Designing a minibinder against an ABC transporter domain

The target was an ABC transporter domain-containing protein from Alphaproteobacteria.

Target sequence: MTAIELDGVTHRYEGAEMRFDLAVGTGEWLALIGPSGAGKSTLLDLVAGFLRPESGTVRLQGVDRTRDEPATRPISMMFQDNNLFAHLTAEENVAIGIEPHARLGRAARERARSALAEVGLEGFAKRRPSDMSGGERQRVALARVILRERPILLLDEPFAALGPALRAEMLALVASLRTRSPRPPTIVMVTHHPDDARGFADRLAFLEDGHIRLTGPVAELLDRSADPRLRAYLGERAPPREGL

Starting binder: MSEETILKYLQMEREEVQKAIKALEDKRDNGESDEEDEEMLKLLKKELKLLEERIEEYERMLQ

Structure prediction before any mutation:
């Protein structure tokens, strides 16, 4: 079953046409890699509805949502830096995304506390963002994603502002959503770190010049593909693999 | 992210905050709000103001 399908999706940027054909399976974690300007963020924006395609269709969970506004799509996003509402506590930041009639009740606050505990912030419910580290604020943002329970999660260079150990720790928390949920989220992650794909993603898509050049299992593409463009990209990003 | 994408994301967040404010105002107008509801309403109005200022900043960048 396909959670995300781009069928002949086009977008013109500075006179150049980008064209995407992509299918992401339900519960699959796909990593997008490629050089700057390859179209990775454009692809995410088209899926999220922040850009409208010039042609083609975007289907989410089997439904054509090509013209749907971002707020109506079944998508949560996380970015390199995820801002919180400065005047709200951690608990309130997590709960604000729940439906209006629910967000202020005791049950919603208890769910928000549970989500904070899942990201290692038990006891933080009443803290404000100014009293939290960058890593703690990113954990609150992830708790919001957990509470919203949307089926599609888009990660745009997630946690890049953190050091590598903290970034890996945060990505491991994201991965835990897949093992604990009877309905695991479908994840598309843009990353500049092939090791993030190797550690967490199921499949990889290599983008170049506004097109998806290759897709396949992460290990196959990273370790065994002979494609010269991918090899050149990885040589700039990762040490050579011995014995391959 | 482009400034255009950031602006659209902020506008989406503004809509979420505006819905939360409306829900609390409806609750107050029905005589059902408590002290916590009134405090939250004040805080969300502060957040809306900050969010609108950020939106205006990005709108100026894009003109």
């Amino acid at each position: 079953m396909t959670a995300i399908e781009l069928d002949g999706v086009t977008h013109r940027y500075e006179g150049a046409e980008m064209r995407f054909d992509l299918a992401v399976g339900t519960g699959e974690w796909l990593a997008l890699i490629g050089p700057s300007g390859a179209g990775k963020s454009t692809l995410l924006d088209l899926v999220a509805g922040f850009l409208r395609p010039e042609s083609g269709t975007v289907r989410l969970q089997g439904v054509d949502r090509t013209r749907d506004e971002p707020a109506t799509r079944p998508i949560s996003m996380m970015f390199q830096d995820n801002n919180l509402f400065a005047h709200l506590t951690a608990e309130e930041n997590v709960a604000i995304g729940i439906e209006p009639h629910a967000r202020l009740g005791r049950a919603a606050r208890e769910r928000a506390r549970s989500a904070l505990a899942e990201v290692g912030l038990e006891g933080f419910a009443k803290r404000r963002p100014s009293d939290m580290s960058g890593g703690e604020r990113q954990r609150v943002a992830l708790a919001r994603v957990i509470l919203r329970e949307r089926p599609i999660l888009l990660l745009d260079e997630p946690f890049a502002a953190l050091g590598p150990a903290l970034r890996a720790e945060m990505l491991a928390l994201v991965a835990s959503l897949r093992t604990r949920s009877p309905r695991p989220p479908t994840i598309v992650m843009v990353t500049h770190h092939p090791d993030d794909a190797r550690g967490f993603a199921d499949r990889l898509a290599f983008l170049e010049d506004g097109h998806i050049r290759l897709t396949g299992p992460v290990a196959e593409l990273l370790d065994r593909s002979a494609d010269p463009r991918l090899r050149a990209y990885l040589g700039e990003r990762a040490p050579p693999r011995e014995g391959l | 992210m482009s400034e255009e994408t950031i602006l659209k994301y902020l506008q989406m967040e503004r809509e979420e905050v505006q819905k939360a404010i409306k829900a609390l105002e409806d609750k107050r107008d029905n005589g059902e709000s408590d002290e916590e509801d009134e405090e939250m309403l004040k805080l969300l109005k502060k957040e809306l103001k900050l969010l609108e200022e950020r939106i205006e900043e990005y709108e100026r960048m894009l003109q």

All structures, and every judgment of whether a change helped binding, came from computation rather than measurement.

Round 1 put phenylalanine in place of the binder's Met1, which lay against the target's Phe79, and glycine in place of Ala23, which grazed the target's Pro100. The pair was predicted to strengthen binding greatly and became the parent sequence. In a shifted pose, Phe1 nestled among the target's Leu44, Met77, Phe79 and Leu154, its backbone hydrogen-bonding to Ser41 and Asp156. Gly23 made no lasting contact, so the ring's hydrophobic packing was the likelier cause, though neither mutation was tested alone.

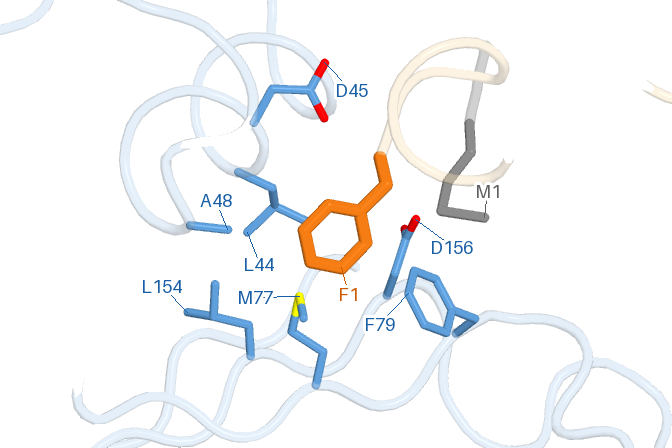
Phenylalanine in place of Met1 near Leu44, Met77 and Phe79, with the old side chain gray, the new one orange and target residues blue. The close-ups each come from a single predicted structure, whose polar contacts are dashed; only those that persist from model to model count as bonds in the text.

Round 2 introduced phenylalanine in place of both Tyr9 and Leu50, isoleucine in place of Leu44, and arginine in place of Glu47. On the target, Tyr9 had touched Phe50, Met77 and Phe79, Leu50 had touched His87, and Leu44 had brushed Leu88, while Glu47 hydrogen-bonded to the backbone of Ala86 and His87. Predicted affinity decreased. The binder shifted, and Arg47 lost those bonds and approached the target's Arg144, probably an unfavorable meeting of positive charges.

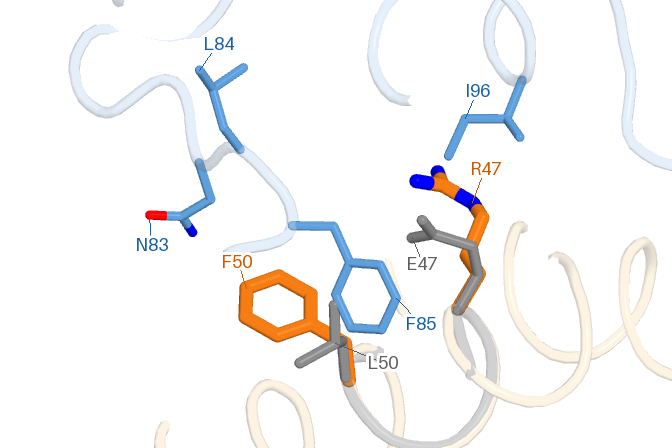
Arginine in place of Glu47 and phenylalanine in place of Leu50 near the target's Phe85 and Ile96, with the old binder superposed on the new pose.

Round 3 tried tyrosine in place of Phe1, in its hydrophobic pocket, and asparagine in place of Leu50, beside the target's His87. This variant was expected to be a much weaker binder. Asn50 hydrogen-bonded to His87, but the pose moved and Tyr1 left the pocket for the target's Phe79 and Gln80. A hydroxyl may have been hard to bury there.

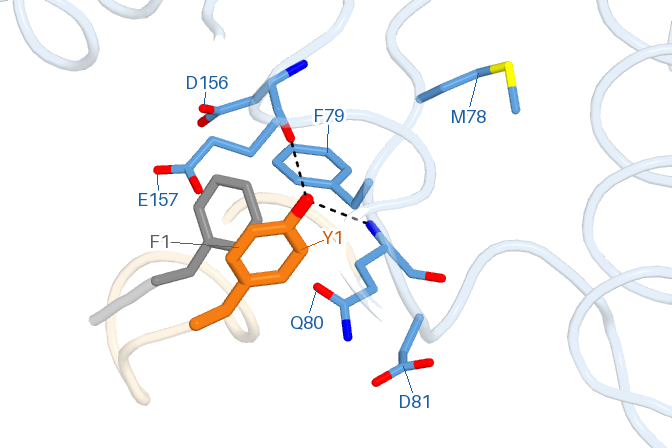
Tyrosine in place of Phe1 near the target's Phe79 and Gln80, with the old binder superposed on the new pose.

Round 4 restored methionine in place of the pocket-filling Phe1 and put leucine in place of Arg54, which only skimmed the target's Asn83. The result was far inferior by the score. No reliable pose emerged, leaving the loss of the ring a plausible but unproven cause.

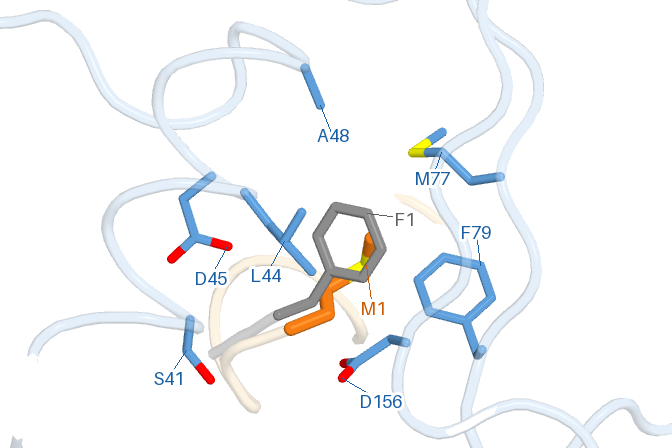
Methionine in place of Phe1, overlaid on the earlier pose near the target's Leu44, Met77 and Phe79.

In round 5, isoleucine went in place of Tyr9, alanine in place of Glu47, and glutamine in place of Arg54. These had met the target at Phe50, Met77 and Phe79, at the Phe85 to His87 loop, and faintly at Asn83, respectively. The variant was predicted to bind far worse. Ile9 kept its predecessor's partners, but alanine's methyl group could not hydrogen-bond to the loop, which may explain why the pose slipped.

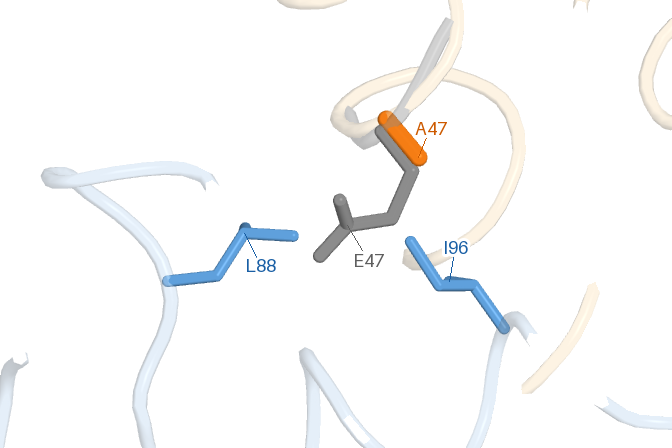
Alanine in place of Glu47 near the target's Leu88 and Ile96, with the old binder superposed on the new pose.

Round 6 placed phenylalanine in place of Lys46, which rested on the target's His87, and methionine in place of the peripheral Arg54. Predicted affinity decreased sharply, and the complex could not be modelled confidently, so contacts offered no explanation. Each replacement of Arg54 had now fared badly, but always alongside other mutations.

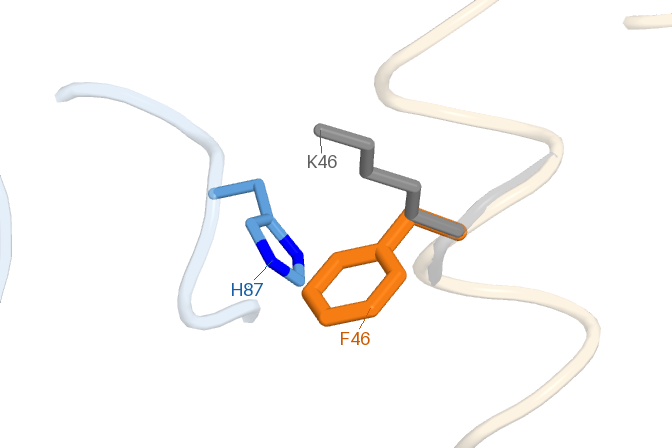
Phenylalanine in place of Lys46, overlaid on the earlier pose beside the target's His87.

Round 7 brought methionine in place of Lys27, aspartate in place of Glu36, and histidine in place of Leu43. Lys27 had sat near the target's similarly charged Arg103, Glu36 had paired with Arg109, and Leu43 had leaned on His87 and Leu88. The set was predicted to strengthen binding and became the parent sequence. Met27 settled on the target's Leu104 and Gly105, Asp36 formed salt bridges with Arg109 and Lys126, and His43 hydrogen-bonded to Glu92 and Arg128. Relieved repulsion and better polar pairing apparently outweighed a shift that drew Phe1 away from the target's Leu44 and Met77.

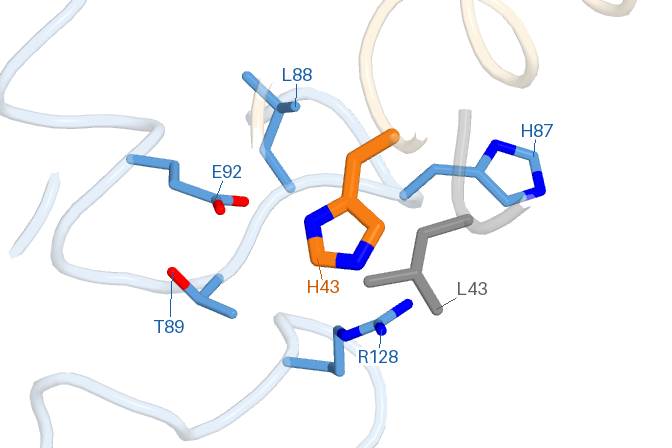
Histidine in place of Leu43 near the target's Leu88, Glu92 and Arg128.

Round 8 tested arginine in place of Lys8, which lay on the target's Phe50, and alanine in place of Met40, which lay on its Glu92. Much weaker binding was predicted. Arg8 gained a salt bridge to the target's Glu69, yet the binder lost packing on Ile96 and Leu104. Perhaps alanine was too small to support that part of the interface.

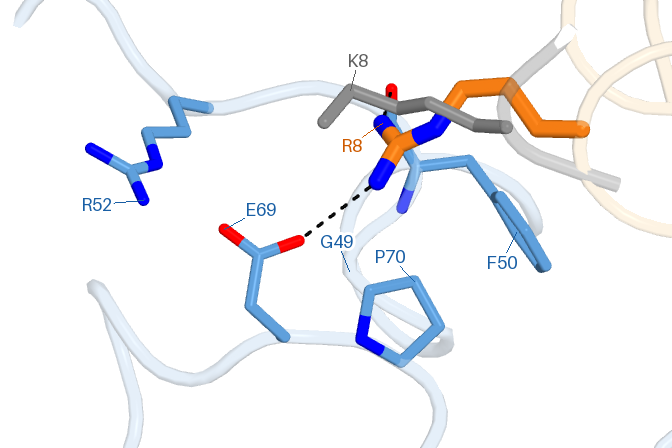
Arginine in place of Lys8 near the target's Phe50 and Glu69.

Round 9 used glutamine in place of Lys19, which touched the target's His101, and glycine in place of Asp37, which paired with its Arg109. Predicted affinity was essentially unchanged, and the parent sequence stayed. Gln19 still reached His101, while the binder's positions 36 and 37 both lost their salt bridges to Arg109, suggesting that these added little.

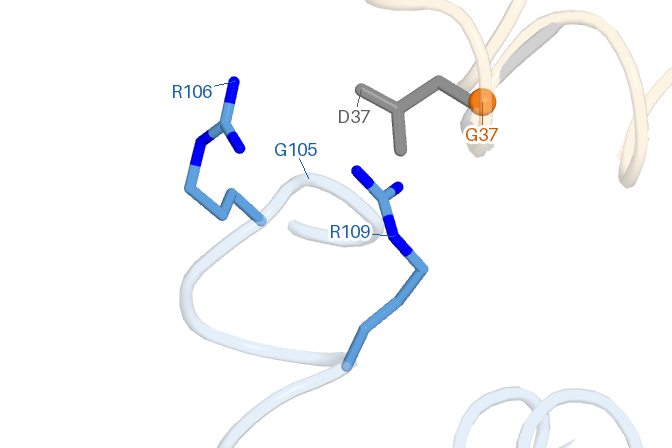
Glycine in place of Asp37 near the target's Arg106 and Arg109.

Round 10 put isoleucine in place of both Thr5 and Tyr9, phenylalanine in place of Met40, and glutamine in place of Glu47. On the target, the first two had touched Phe50, Met40 had touched Glu92, and Glu47 had bonded to the Ala86 and His87 backbone. This design was expected to be a stronger binder and became the parent sequence. Ile5 added the target's Leu51, Ile9 added Phe79, and Phe40 spanned Leu88, Glu92 and Leu104, so broader hydrophobic packing probably helped. Gln47 kept the backbone bonds without a charge. The presence of Ile9 here suggested that round 5 had suffered from its other mutations.

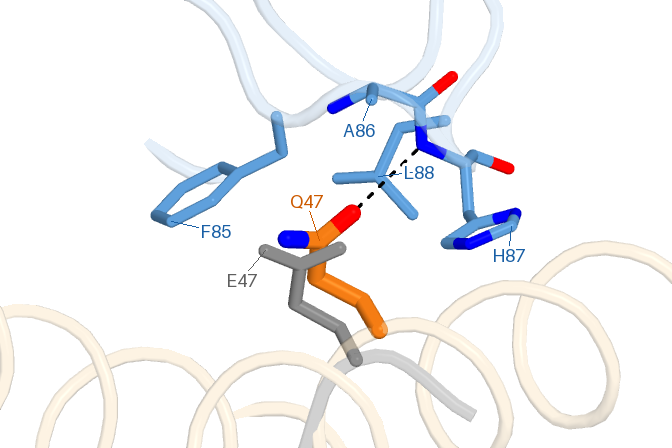
Glutamine in place of Glu47 near the target's Phe85, Ala86 and His87.

Round 11 combined glycine in place of Glu16, tyrosine in place of Leu24, methionine in place of Phe40, and arginine in place of His43. Glu16 had paired with the target's Arg148, Leu24 and Phe40 had both covered Leu104, and His43 had linked Glu92 and Arg128. The combination was predicted to weaken binding severely. Gly16 lost steady contact, Met40 reached only Glu92, and Arg43 paired with Glu92 but came near the positive Arg128. Any of these could have outweighed Tyr24's new hydrogen bond to the target's Gly105.

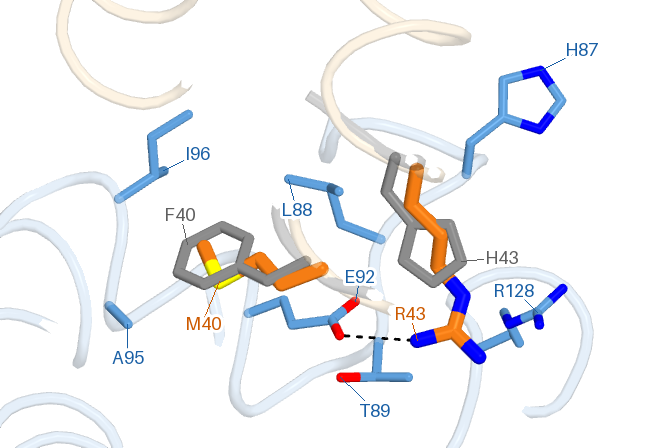
Arginine in place of His43 and methionine in place of Phe40 near the target's Leu88, Glu92 and Arg128.

Round 12 had glutamine in place of Glu13, arginine in place of Lys19, and serine in place of Gly23. Glu13 had rested on the target's Phe85, Lys19 had rested on His101, and Gly23 had grazed His101 and Ala102. The variant was about level by the score and was not kept. Gln13 stayed on Phe85, Arg19 lost steady contact, and Ser23 hydrogen-bonded to the target's Glu99, changes that were presumably minor or offsetting.

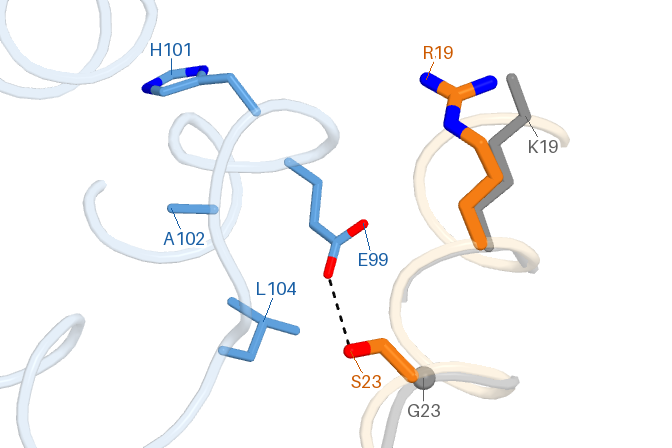
Serine in place of Gly23 and arginine in place of Lys19 near the target's Glu99 and His101.

Round 13 introduced lysine in place of Glu16, asparagine in place of Asp36, isoleucine in place of Leu50, and serine in place of Leu51. The acids had paired with the target's Arg148 and with Arg109 and Lys126, respectively, while Leu50 touched His87 and Leu51 brushed Phe85. Predicted affinity decreased steeply. Without a trustworthy pose, repulsion between Lys16 and the target's Arg148 remained only a conjecture.

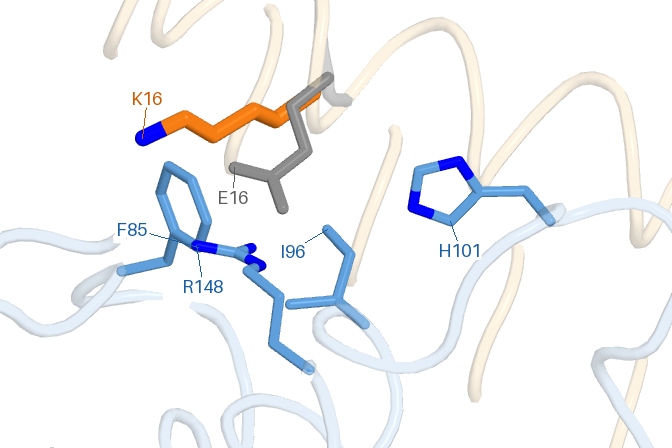
Lysine in place of Glu16, overlaid on the earlier pose near the target's Ile96 and Arg148.

Round 14 returned to arginine in place of Lys19 and serine in place of Gly23, both beside the target's His101. Binding was predicted to hold steady, and the parent sequence remained. Arg19 grazed the target's Pro100, and Ser23 now bonded to the Leu104 backbone. Its change of partner since round 12 suggested a loosely defined interaction.

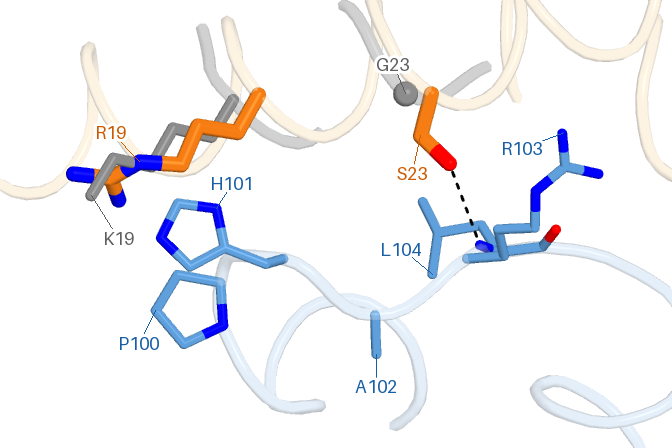
Serine in place of Gly23 and arginine in place of Lys19 near the target's Pro100, His101 and Leu104.

Round 15 tried isoleucine in place of Lys8, which now touched the target's Phe50 and paired with Glu69, and glutamine in place of Glu13, on its Phe85. The variant was predicted to bind about as well and was set aside. Both new residues kept their aromatic partners, so neither charge appeared essential.

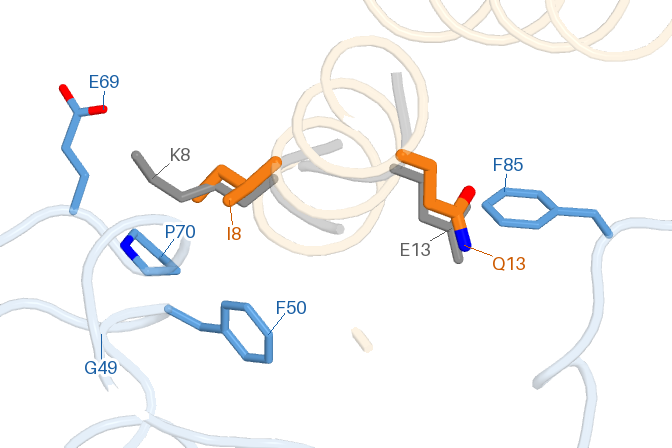
Isoleucine in place of Lys8 and glutamine in place of Glu13 near the target's Phe50, Glu69 and Phe85.

Round 16 put glutamate in place of Lys19, glycine in place of Ala20, lysine in place of Leu24, and leucine in place of Lys46. Their target partners had been His101, Ile96 with His101, Leu104, and His87, respectively. A far weaker binder was expected. Leu46 stayed on His87, but Glu19 only skimmed the target's Pro100, and Gly20 and Lys24 made no stable contact. Lost nonpolar packing was a likely cause, and glycine may also have loosened the helix.

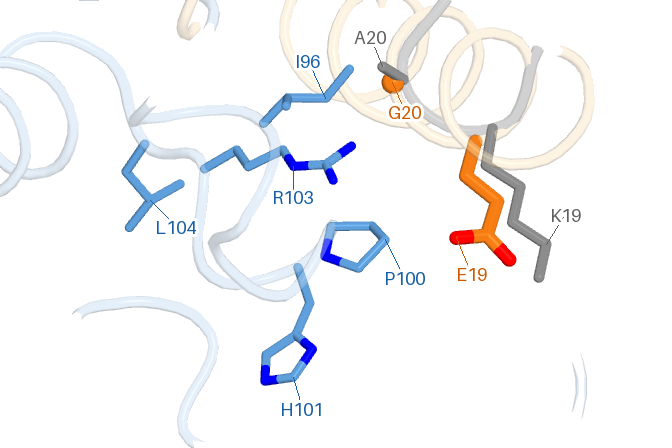
Glycine in place of Ala20 and glutamate in place of Lys19 near the target's Ile96, Pro100 and His101.

The best design was that of round 10, which also carried the mutations of rounds 1 and 7. It was predicted to bind far better than the starting binder, with a confidently modelled interface.

Final binder: FSEEIILKILQMEREEVQKAIKGLEDMRDNGESDEDDEEFLKHLKKQLKLLEERIEEYERMLQ

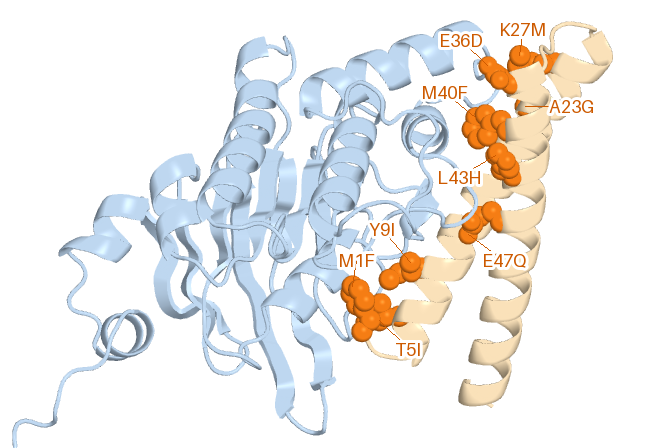
The final complex, with the target pale blue, the binder pale orange and side chains that differ from the start as orange spheres.

The predictions favored hydrophobic cover over two regions of this target, although mutations were always tested in groups. The binder's Phe1, Ile5, Ile9 and Met12 covered the surface around the target's Phe50 and Phe79, while Ala20, Leu24, Met27 and Phe40 covered Leu88, Ile96 and Leu104. Favored polar residues were an acid at binder position 16 facing the target's Arg148, histidine at 43 between Glu92 and Arg128, and glutamine or glutamate at 47 bonding to the Ala86 and His87 backbone. Binder positions 8, 13, 19, 23 and 37 tolerated some substitutions. The predictions argued against bringing positive side chains near the target's arginines, shrinking residues at binder positions 16, 20, 40 and 47, and replacing Phe1 or Arg54, though contacts did not explain the case of Arg54.